User: The target is a DUF6985 domain-containing protein from Bacteroidota: MTKEEIISKGIFIEDRFNVNYSEFKIELYLDFFRTNNEILFSNLTSLDSEPQMTVLTEIVNELISFDKKNEEWIKDKSWEHFKICVKNTSYGMVDDDGFENEKEANIAHFKIYNKEDSYNALKLKLIMVDLDFTEFRYINLIFKCPWDEEHGIWIGVKNGILESVN

The starting binder is a nanobody: QVQLVESGGGLVQPGGSLRLSCAASGFPFGFFRLSWVRQAPGEGFEWVSSINFNGRTQDGDSAKGRFTTSRDDAKNTLYLQMSNLQPEDTGVYYCATRYYDVDLGFKYSWGQGTQVTVSS

Structure prediction before any mutation:
Amino acid sequence: MTKEEIISKGIFIEDRFNVNYSEFKIELYLDFFRTNNEILFSNLTSLDSEPQMTVLTEIVNELISFDKKNEEWIKDKSWEHFKICVKNTSYGMVDDDGFENEKEANIAHFKIYNKEDSYNALKLKLIMVDLDFTEFRYINLIFKCPWDEEHGIWIGVKNGILESVN
Amino acid sequence: QVQLVESGGGLVQPGGSLRLSCAASGFPFGFFRLSWVRQAPGEGFEWVSSINFNGRTQDGDSAKGRFTTSRDDAKNTLYLQMSNLQPEDTGVYYCATRYYDVDLGFKYSWGQGTQVTVSS
């Protein structure tokens, strides 16, 4: 997509707490996620800011181009997050005293036995981008997941490479 | 649950300094912009400053040249270093954030505030 196409599809929102900044929100169908997705760009100074609009355009086109490599990284991280949560969290699924029983009961409750299962349980809720960074692309993917209802899972992608998970 | 707890306020003389802290919990602190907002007696809220997750700050007119905002993501703590305080800086200082809840969408959270009084 061109910058002009992106601007035409989005909404400019003034920040109530900081008059020098705005947000830009766009909803796009992304083939990778097979749905319309909300993308929020924060800390925009103006639609005429060449550094910010350049990186915004690059991020939109990166999201459109997401492929199997990106899918495998998300799968790996969702599985890693799930394993940590079920090991370390009491969900109240076991009436037994054994630690292995609680972990096994949690896995059976969620019915998540491998990374494919963990990935298929994710629901993308928001894509967040902070335009204070113009030297590189940084994308926050925010998923709802069954095993962490309060926070979901947050995946940071820097220049197309997975950087962080919450 | 999200919590923001301010501290470090007090009574100072004009020209004095204070450092405010805001302890945060219940949300992924390192992903969000944080702000300082103040309210003088009988007045509305005034934006003081904001800091993004990368440490870049934006200052309101009242803060420029006198206040420094910082964050420590390892301690989930926001700071406001205030210098050259004047009686006009008297008020309750709040830390605030907009965070994203995966079920409810965007939510705003504010602390209880900490009192700053600048008086001779």
């Amino acid at each position: 997509m061109t910058k002009e196409e992106i601007i035409s599809k989005g909404i400019f929102i003034e920040d109530r707490f900081n008059v020098n900044y705005s947000e830009f929100k766009i909803e796009l169908y992304l083939d990778f996620f097979r749905t319309n997705n909300e993308i929020l760009f924060s800390n925009l100074t103006s639609l005429d800011s060449e550094p910010q609009m350049t990186v915004l355009t690059e991020i939109v086109n990166e999201l459109i181009s997401f492929d199997k490599k990106n899918e495998e990284w998300i799968k790996d991280k969702s599985w890693e997050h799930f394993k940590i949560c079920v090991k370390n969290t009491s969900y109240g699924m076991v009436d037994d005293d054994g630690f292995e029983n609680e972990k096994e009961a949690n896995i059976a409750h969620f019915k998540i036995y491998n990374k494919e299962d963990s990935y298929n349980a994710l629901k993308l809720k928001l894509i967040m981008v902070d335009l204070d960074f113009t030297e590189f692309r940084y994308i926050n993917l925010i998923f709802k997941c069954p095993w962490d209802e309060e926070h979901g899972i947050w995946i940071g992608v820097k220049n197309g490479i997975l950087e962080s998970v919450n | 649950q999200v919590q923001l707890v301010e501290s470090g306020g007090g009574l100072v003389q004009p020209g004095g300094s204070l450092r405010l802290s805001c302890a945060a919990s219940g949300f992924p602190f390192g992903f969000f912009r944080l702000s300082w907002v103040r309210q003088a007696p009988g007045e509305g809220f005034e934006w003081v400053s904001s800091i993004n997750f990368n440490g870049r700050t934006q200052d309101g007119d009242s803060a420029k040249g006198r206040f420094t905002t910082s964050r420590d993501d390892a301690k989930n703590t926001l700071y406001l270093q205030m210098s050259n305080l004047q009686p006009e800086d008297t008020g309750v200082y709040y830390c605030a954030t907009r965070y994203y809840d995966v079920d409810l969408g965007f939510k705003y959270s504010w602390g209880q505030g900490t009192q700053v009084t600048v008086s001779s």

How does it sit on the target?

Expert: The structures and binding effects here are all computed, and none is measured. Numbering is sequential along each chain, without an antibody scheme.

The binder covers several strands and neighbouring loops. In CDR1, Phe31 and Phe32 rest on target Trp154, while Arg33 forms a salt bridge with target Asp15. CDR2 lies around target Asp132. In CDR3, Tyr100 and Phe106 meet a largely hydrophobic patch including target Leu126, and Arg98 and Asp103 pair with target Glu23 and Lys144, respectively. Framework Trp47 and Trp110 flank target Phe17. This design is the initial baseline.

User: What do p.Pro28Leu and p.Phe31Asn do?

Expert: They are predicted to improve binding, and both enter the baseline. In CDR1, Pro28 only grazes target His151 and Trp154, whereas leucine packs against them, probably thanks to its longer reach. Asn31 keeps target Trp154 but gives up phenylalanine's packing on target Asn140 and Asn166. Neither edit can be credited alone.

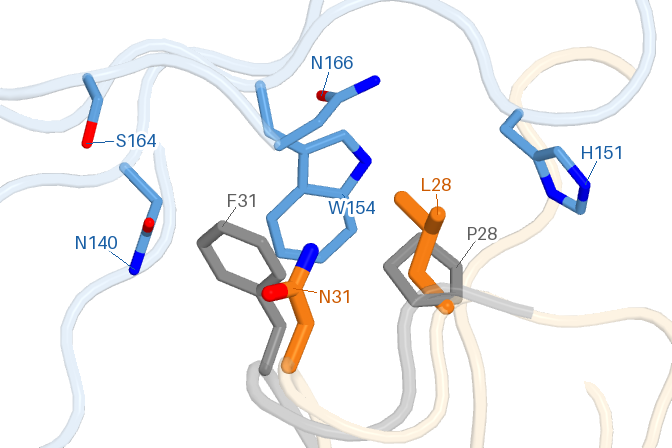
Edits p.Pro28Leu and p.Phe31Asn near target His151, Trp154 and Asn166, with old side chains gray, new ones orange and target residues blue. These views use one predicted model apiece and draw its polar contacts as dashes; the description keeps to bonds found in a majority of the models.

User: What about p.Val102Leu with p.Phe106Leu, in CDR3?

Expert: The pair is predicted to be harmless, with no gain, so the baseline stays. Leu102 keeps valine's contact with target His151 and trades target Lys144 for Lys125. Leu106 retains target Leu40 but falls short of Leu126 and Met128, suggesting that the ring's full reach is dispensable.

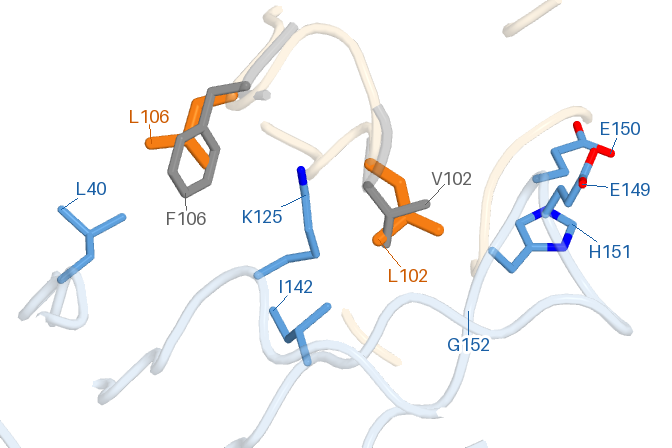
Edits p.Val102Leu and p.Phe106Leu with target Leu40, Lys125 and His151.

User: And p.Phe53Met with p.Tyr108Glu?

Expert: The modelled interface improves, and both edits are carried forward. In CDR3, Glu108 preserves tyrosine's packing on target Arg16 and Phe17 and adds a salt bridge to that arginine. In CDR2, Met53 lies against target Asp130, where phenylalanine lay against target Phe133. The charge pairing is a plausible cause, though it is not isolated.

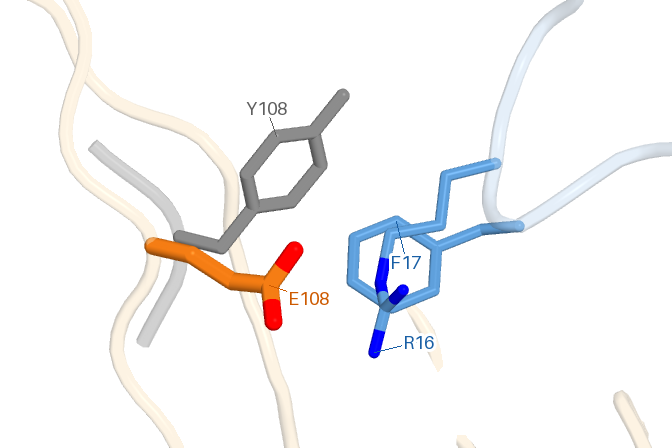
Edit p.Tyr108Glu beside target Arg16 and Phe17.

User: How does the mutant with p.Asn52Tyr and p.Ala96Leu fare?

Expert: It is predicted to impair binding and is set aside. Tyr52 in CDR2 replaces a hydrogen bond to target Asp132 with packing. Leu96 in CDR3 meets target Tyr21, whereas alanine met Phe17. Binder Arg33 also loses its bridge to target Asp15, and binder Trp47 its hydrogen bond to target Phe17's backbone. The added bulk may displace this target loop.

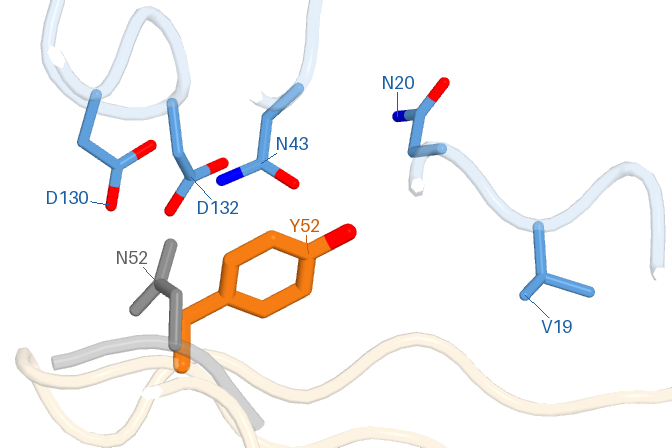
Edit p.Asn52Tyr near target Asn43, Asp130 and Asp132.

User: What happens with p.Arg98Lys and p.Glu108Phe?

Expert: The modelled interface deteriorates, so neither is kept. Lys98 maintains arginine's salt bridge to target Glu23 and adds packing on target Tyr21. Phe108 still touches target Phe17 but loses Arg16, making the missing negative charge the likelier culprit.

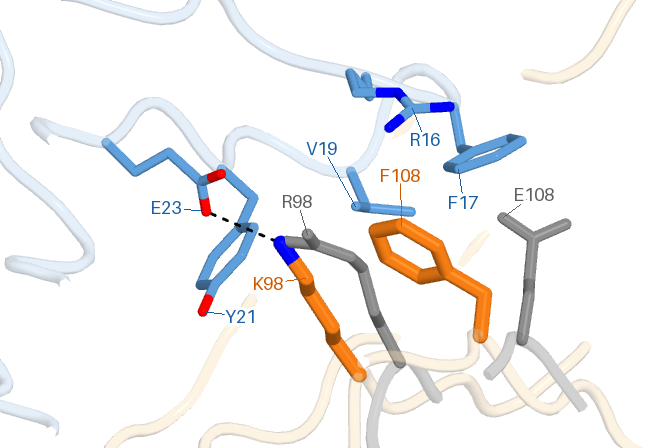
Edits p.Arg98Lys and p.Glu108Phe with target Arg16, Phe17, Tyr21 and Glu23.

User: Take p.Arg56Leu together with p.Phe106Asp.

Expert: That combination is predicted to be harmful, and the baseline stands. Arg56 in CDR2 forms salt bridges with target Asp132 and Glu135, while leucine merely brushes Asp132. Asp106 abandons the hydrophobic patch and brings a negative charge near target Glu23. Either lost attraction or new repulsion could be responsible.

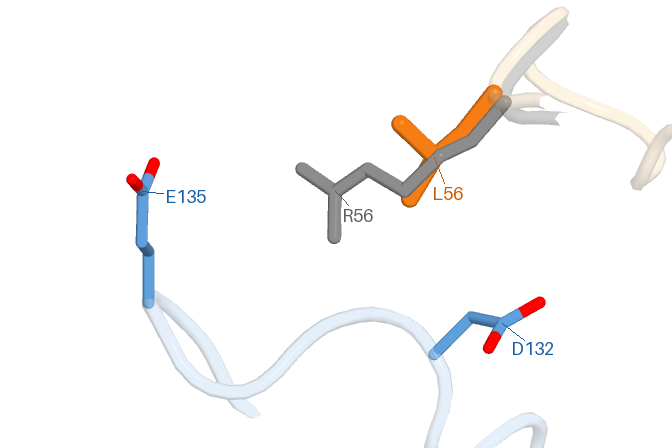
Edit p.Arg56Leu beside target Asp132 and Glu135.

User: What comes of p.Thr97Val and p.Val102Gln, both in CDR3?

Expert: They are predicted to impair binding and are dropped. Thr97 hardly reaches target Phe17, and valine makes no lasting contact. Gln102 leaves target His151, packs on target Lys144 and Glu149, and hydrogen-bonds to the nearby target backbone. These added contacts do not explain the decline.

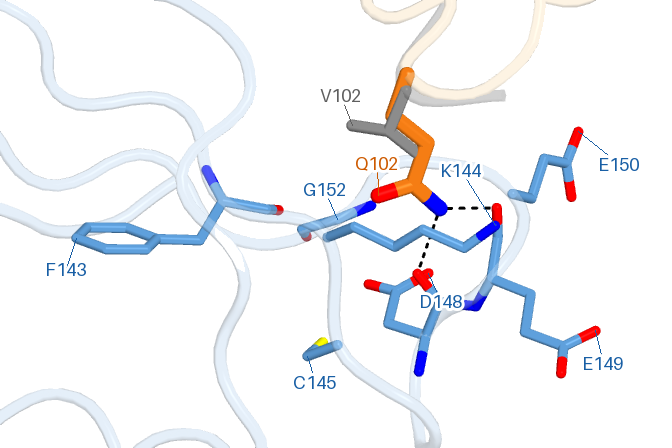
Edit p.Val102Gln among target Lys144, Asp148, Glu149 and Gly152.

User: And p.Val102Ile with p.Asp103Asn?

Expert: Predicted binding is essentially unchanged, as is the baseline. Ile102 keeps target His151 and also reaches target Lys125 and Lys144. Asn103 exchanges the salt bridge with target Lys144 for a hydrogen bond to target Glu149's backbone. That bridge seems replaceable, unless the extra packing compensates.

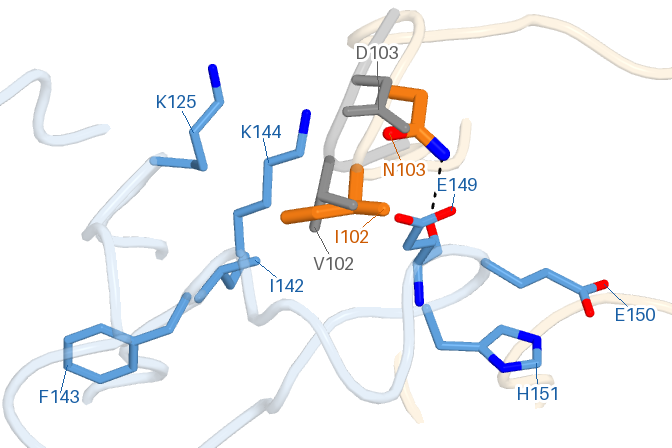
Edits p.Val102Ile and p.Asp103Asn with target Lys125, Lys144, Glu149 and His151.

User: What do p.Asn31Phe and p.Tyr100Trp give?

Expert: The modelled interface deteriorates, and both are discarded. Restoring Phe31 adds packing on target Asn166. Trp100 keeps tyrosine's contacts with target Lys125, Leu126 and Ile142 and extends to Trp154. Elsewhere, however, binder Ser35 and Trp47 lose interactions with target Phe17, and binder Glu108 stops packing on target Arg16. Larger rings might shift the binder's seating.

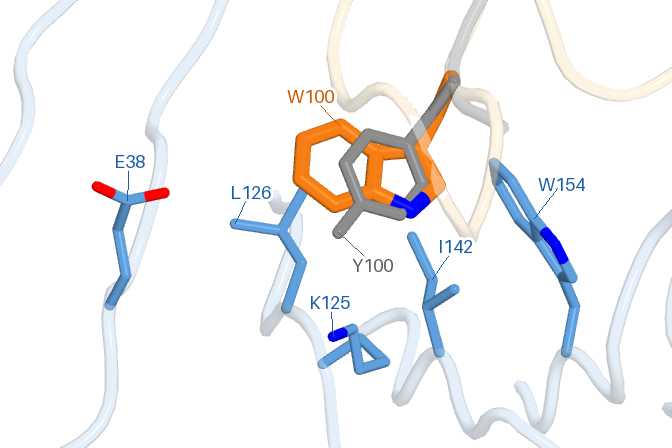
Edit p.Tyr100Trp near target Lys125, Leu126, Ile142 and Trp154.

User: How about p.Arg56Ser with p.Thr97Val?

Expert: This mutant is predicted to be harmless but no better, so it is not adopted. Ser56 loses arginine's salt bridges yet hydrogen-bonds to target Asp132, so a positive charge appears optional here. Val97 again has no stable contact. Its being tolerated points toward Gln102 as the earlier problem.

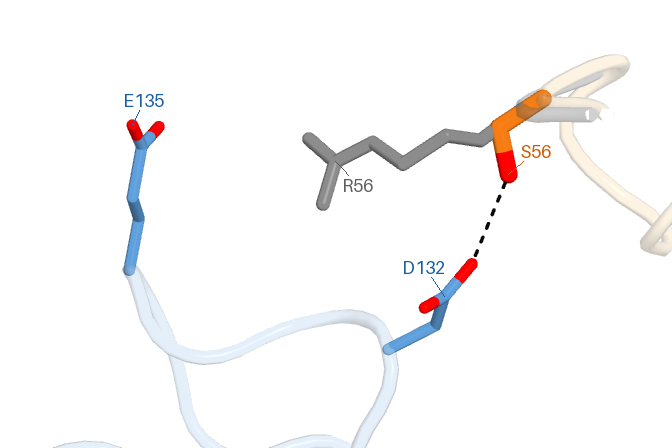
Edit p.Arg56Ser next to target Asp132 and Glu135.

User: What follows from p.Met53Asn and p.Tyr100Val?

Expert: Binding is predicted to be impaired, leaving the baseline in place. Asn53 loses methionine's packing on target Asp130 and finds no replacement. Val100 touches target Ile142 and Trp154 but no longer Lys125 or Leu126. Both shorter side chains probably leave surface uncovered.

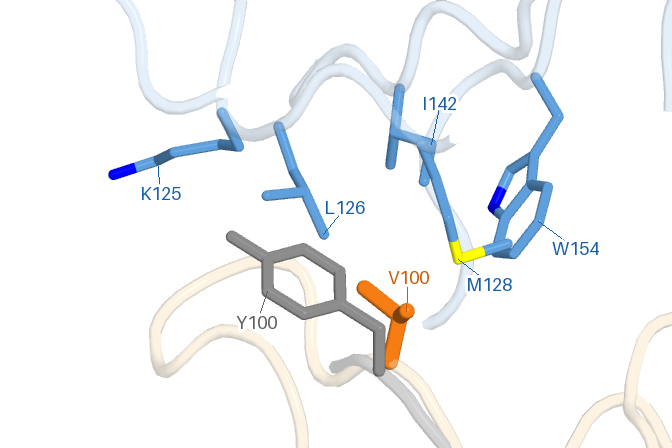
Edit p.Tyr100Val with target Lys125, Leu126, Ile142 and Trp154.

User: And p.Tyr100Gly with p.Glu108Gln?

Expert: The modelled interface deteriorates sharply, and the mutant is rejected. No reliable binding arrangement emerges, so its contacts cannot be described. Glycine removes the ring covering target Lys125, Leu126 and Ile142, while glutamine removes the charge paired with target Arg16. Losing both may leave CDR3 poorly anchored.

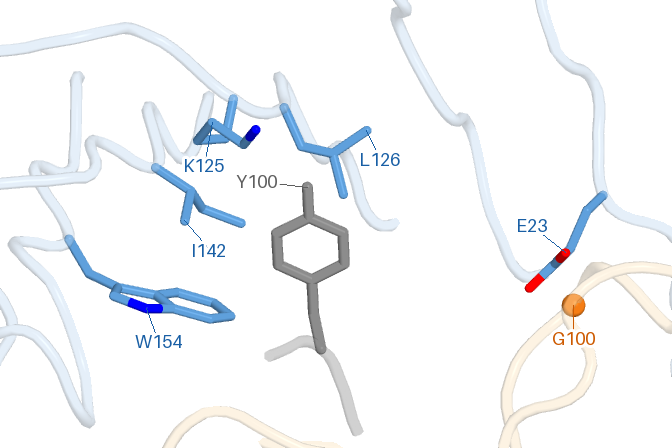
Edit p.Tyr100Gly, overlaid on the baseline's pose, near target Lys125, Leu126 and Ile142.

User: What if p.Asp103Asn is combined with p.Phe106Leu?

Expert: The predicted effect is neutral, and the baseline holds. In place of the salt bridge, Asn103 hydrogen-bonds to target Lys144 and to target Glu149's backbone. Leu106 again keeps only target Leu40. Each edit now appears tolerated with different partners.

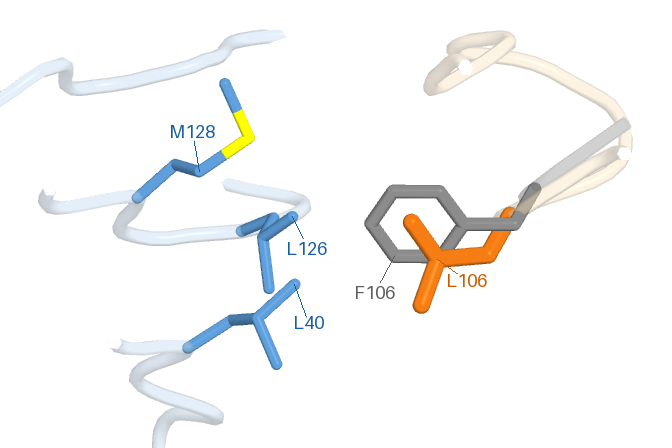
Edit p.Phe106Leu beside target Leu40, Leu126 and Met128.

User: What is the effect of p.Ala96Gly and p.Glu108Leu?

Expert: They are predicted to be harmful, and neither is retained. Gly96 lacks the methyl group that rests on target Phe17. Leu108 still packs on Phe17 but loses target Arg16, consistent with hydrophobic contact being a poor substitute for that salt bridge.

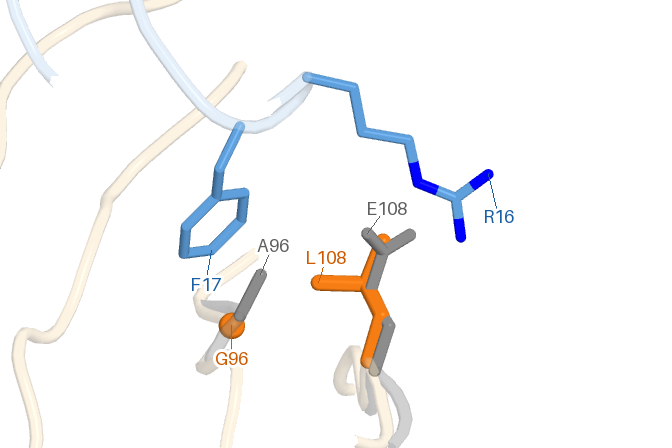
Edits p.Ala96Gly and p.Glu108Leu by target Arg16 and Phe17.

User: How do p.Arg33Tyr and p.Arg56His turn out?

Expert: The pair is predicted to impair binding, so both arginines stay. Tyr33 packs on target Tyr21 but forfeits the bridge to target Asp15 and a hydrogen bond to target Asn43. Binder Leu28 and Phe32 also slip off target Trp154. His56 loses its bridges but hydrogen-bonds to target Asp132, as the tolerated serine does, so position 33 is the stronger suspect.

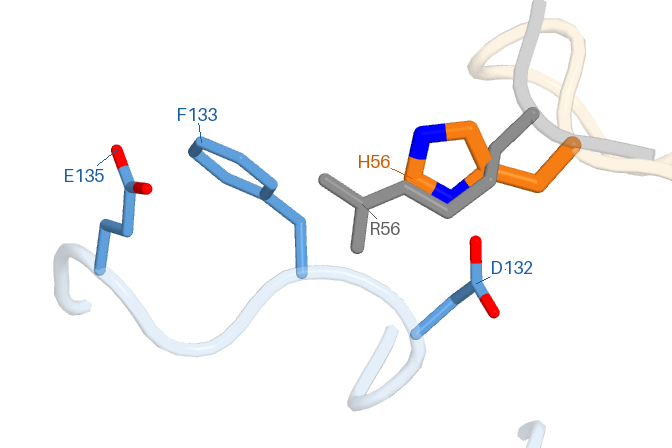
Edit p.Arg56His with target Asp132, Phe133 and Glu135.

User: What about p.Phe32His with p.Asn54Phe?

Expert: They are predicted to improve binding greatly, and both join the baseline. His32 in CDR1 keeps phenylalanine's packing on target Trp154. In CDR2, Asn54 touches only target Phe133, whereas Phe54 settles among target Asp130, Leu131, Asp132, Phe136, Arg137 and Tyr138. Binder Met53 also gains target Tyr138, and binder Asn31 hydrogen-bonds to target Asn166, although binder Trp47 and Asn52 lose hydrogen bonds. Burying the new ring is the likeliest explanation, but His32 may contribute.

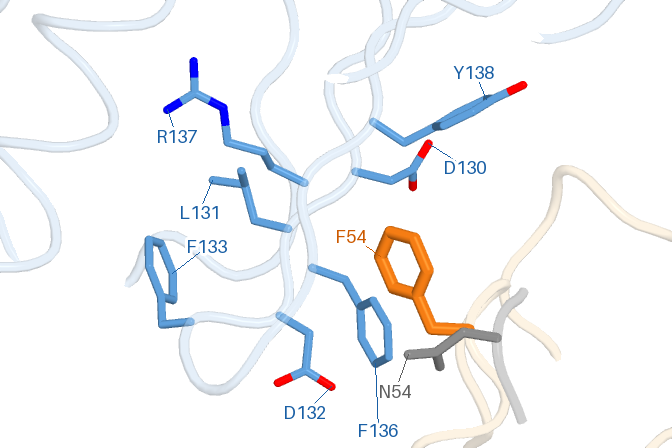
Edit p.Asn54Phe among target Asp130, Leu131, Asp132, Phe136, Arg137 and Tyr138.

User: And p.Arg33Lys with p.Phe54Ala?

Expert: The modelled interface deteriorates, so the baseline is kept. Lys33 preserves the bridge to target Asp15, swapping packing on target Tyr21 for a hydrogen bond to target Asn43. Ala54 vacates the ring's site and touches only target Phe133. This supports a role for Phe54 without isolating it.

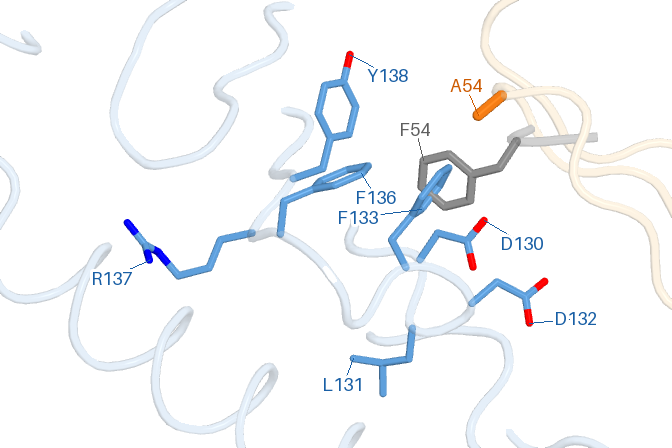
Edit p.Phe54Ala near target Asp130, Phe133, Phe136 and Tyr138.

User: Which design is best overall?

Expert: The one carrying p.Pro28Leu, p.Phe31Asn, p.Phe32His, p.Phe53Met, p.Asn54Phe and p.Tyr108Glu. It is predicted to bind far better than the start, with a confidently modelled interface.

Its sequence is: QVQLVESGGGLVQPGGSLRLSCAASGFLFGNHRLSWVRQAPGEGFEWVSSINMFGRTQDGDSAKGRFTTSRDDAKNTLYLQMSNLQPEDTGVYYCATRYYDVDLGFKESWGQGTQVTVSS

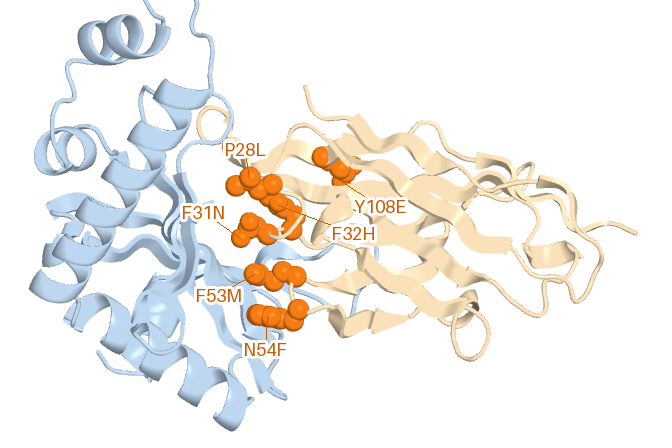
The final complex, with the target pale blue, the binder pale orange and side chains that differ from the start as orange spheres.

User: What does this target want from a binder?

Expert: Edits come in pairs, so individual preferences are inferences. The predictions favor phenylalanine at binder position 54, filling the site beside target Phe136 and Tyr138, with methionine next door at 53. They favor tyrosine at 100, over target Leu126 and Ile142, and Leu28, Asn31 and His32 around target Trp154. They also favor matched charges: glutamate at 108 for target Arg16, and arginine at 33 and 98 for target Asp15 and Glu23.

There is more latitude at binder position 56, which accepts arginine or serine, at 103, which accepts aspartate or asparagine, and at 102 and 106, where leucine can stand in.

The predictions argue against shrinking position 54, replacing Tyr100 with smaller or larger residues, and removing the charge at 33 or 108. They also discourage bulk at 52, leucine or glycine at 96, glutamine at 102, and an acid at 106 near target Glu23.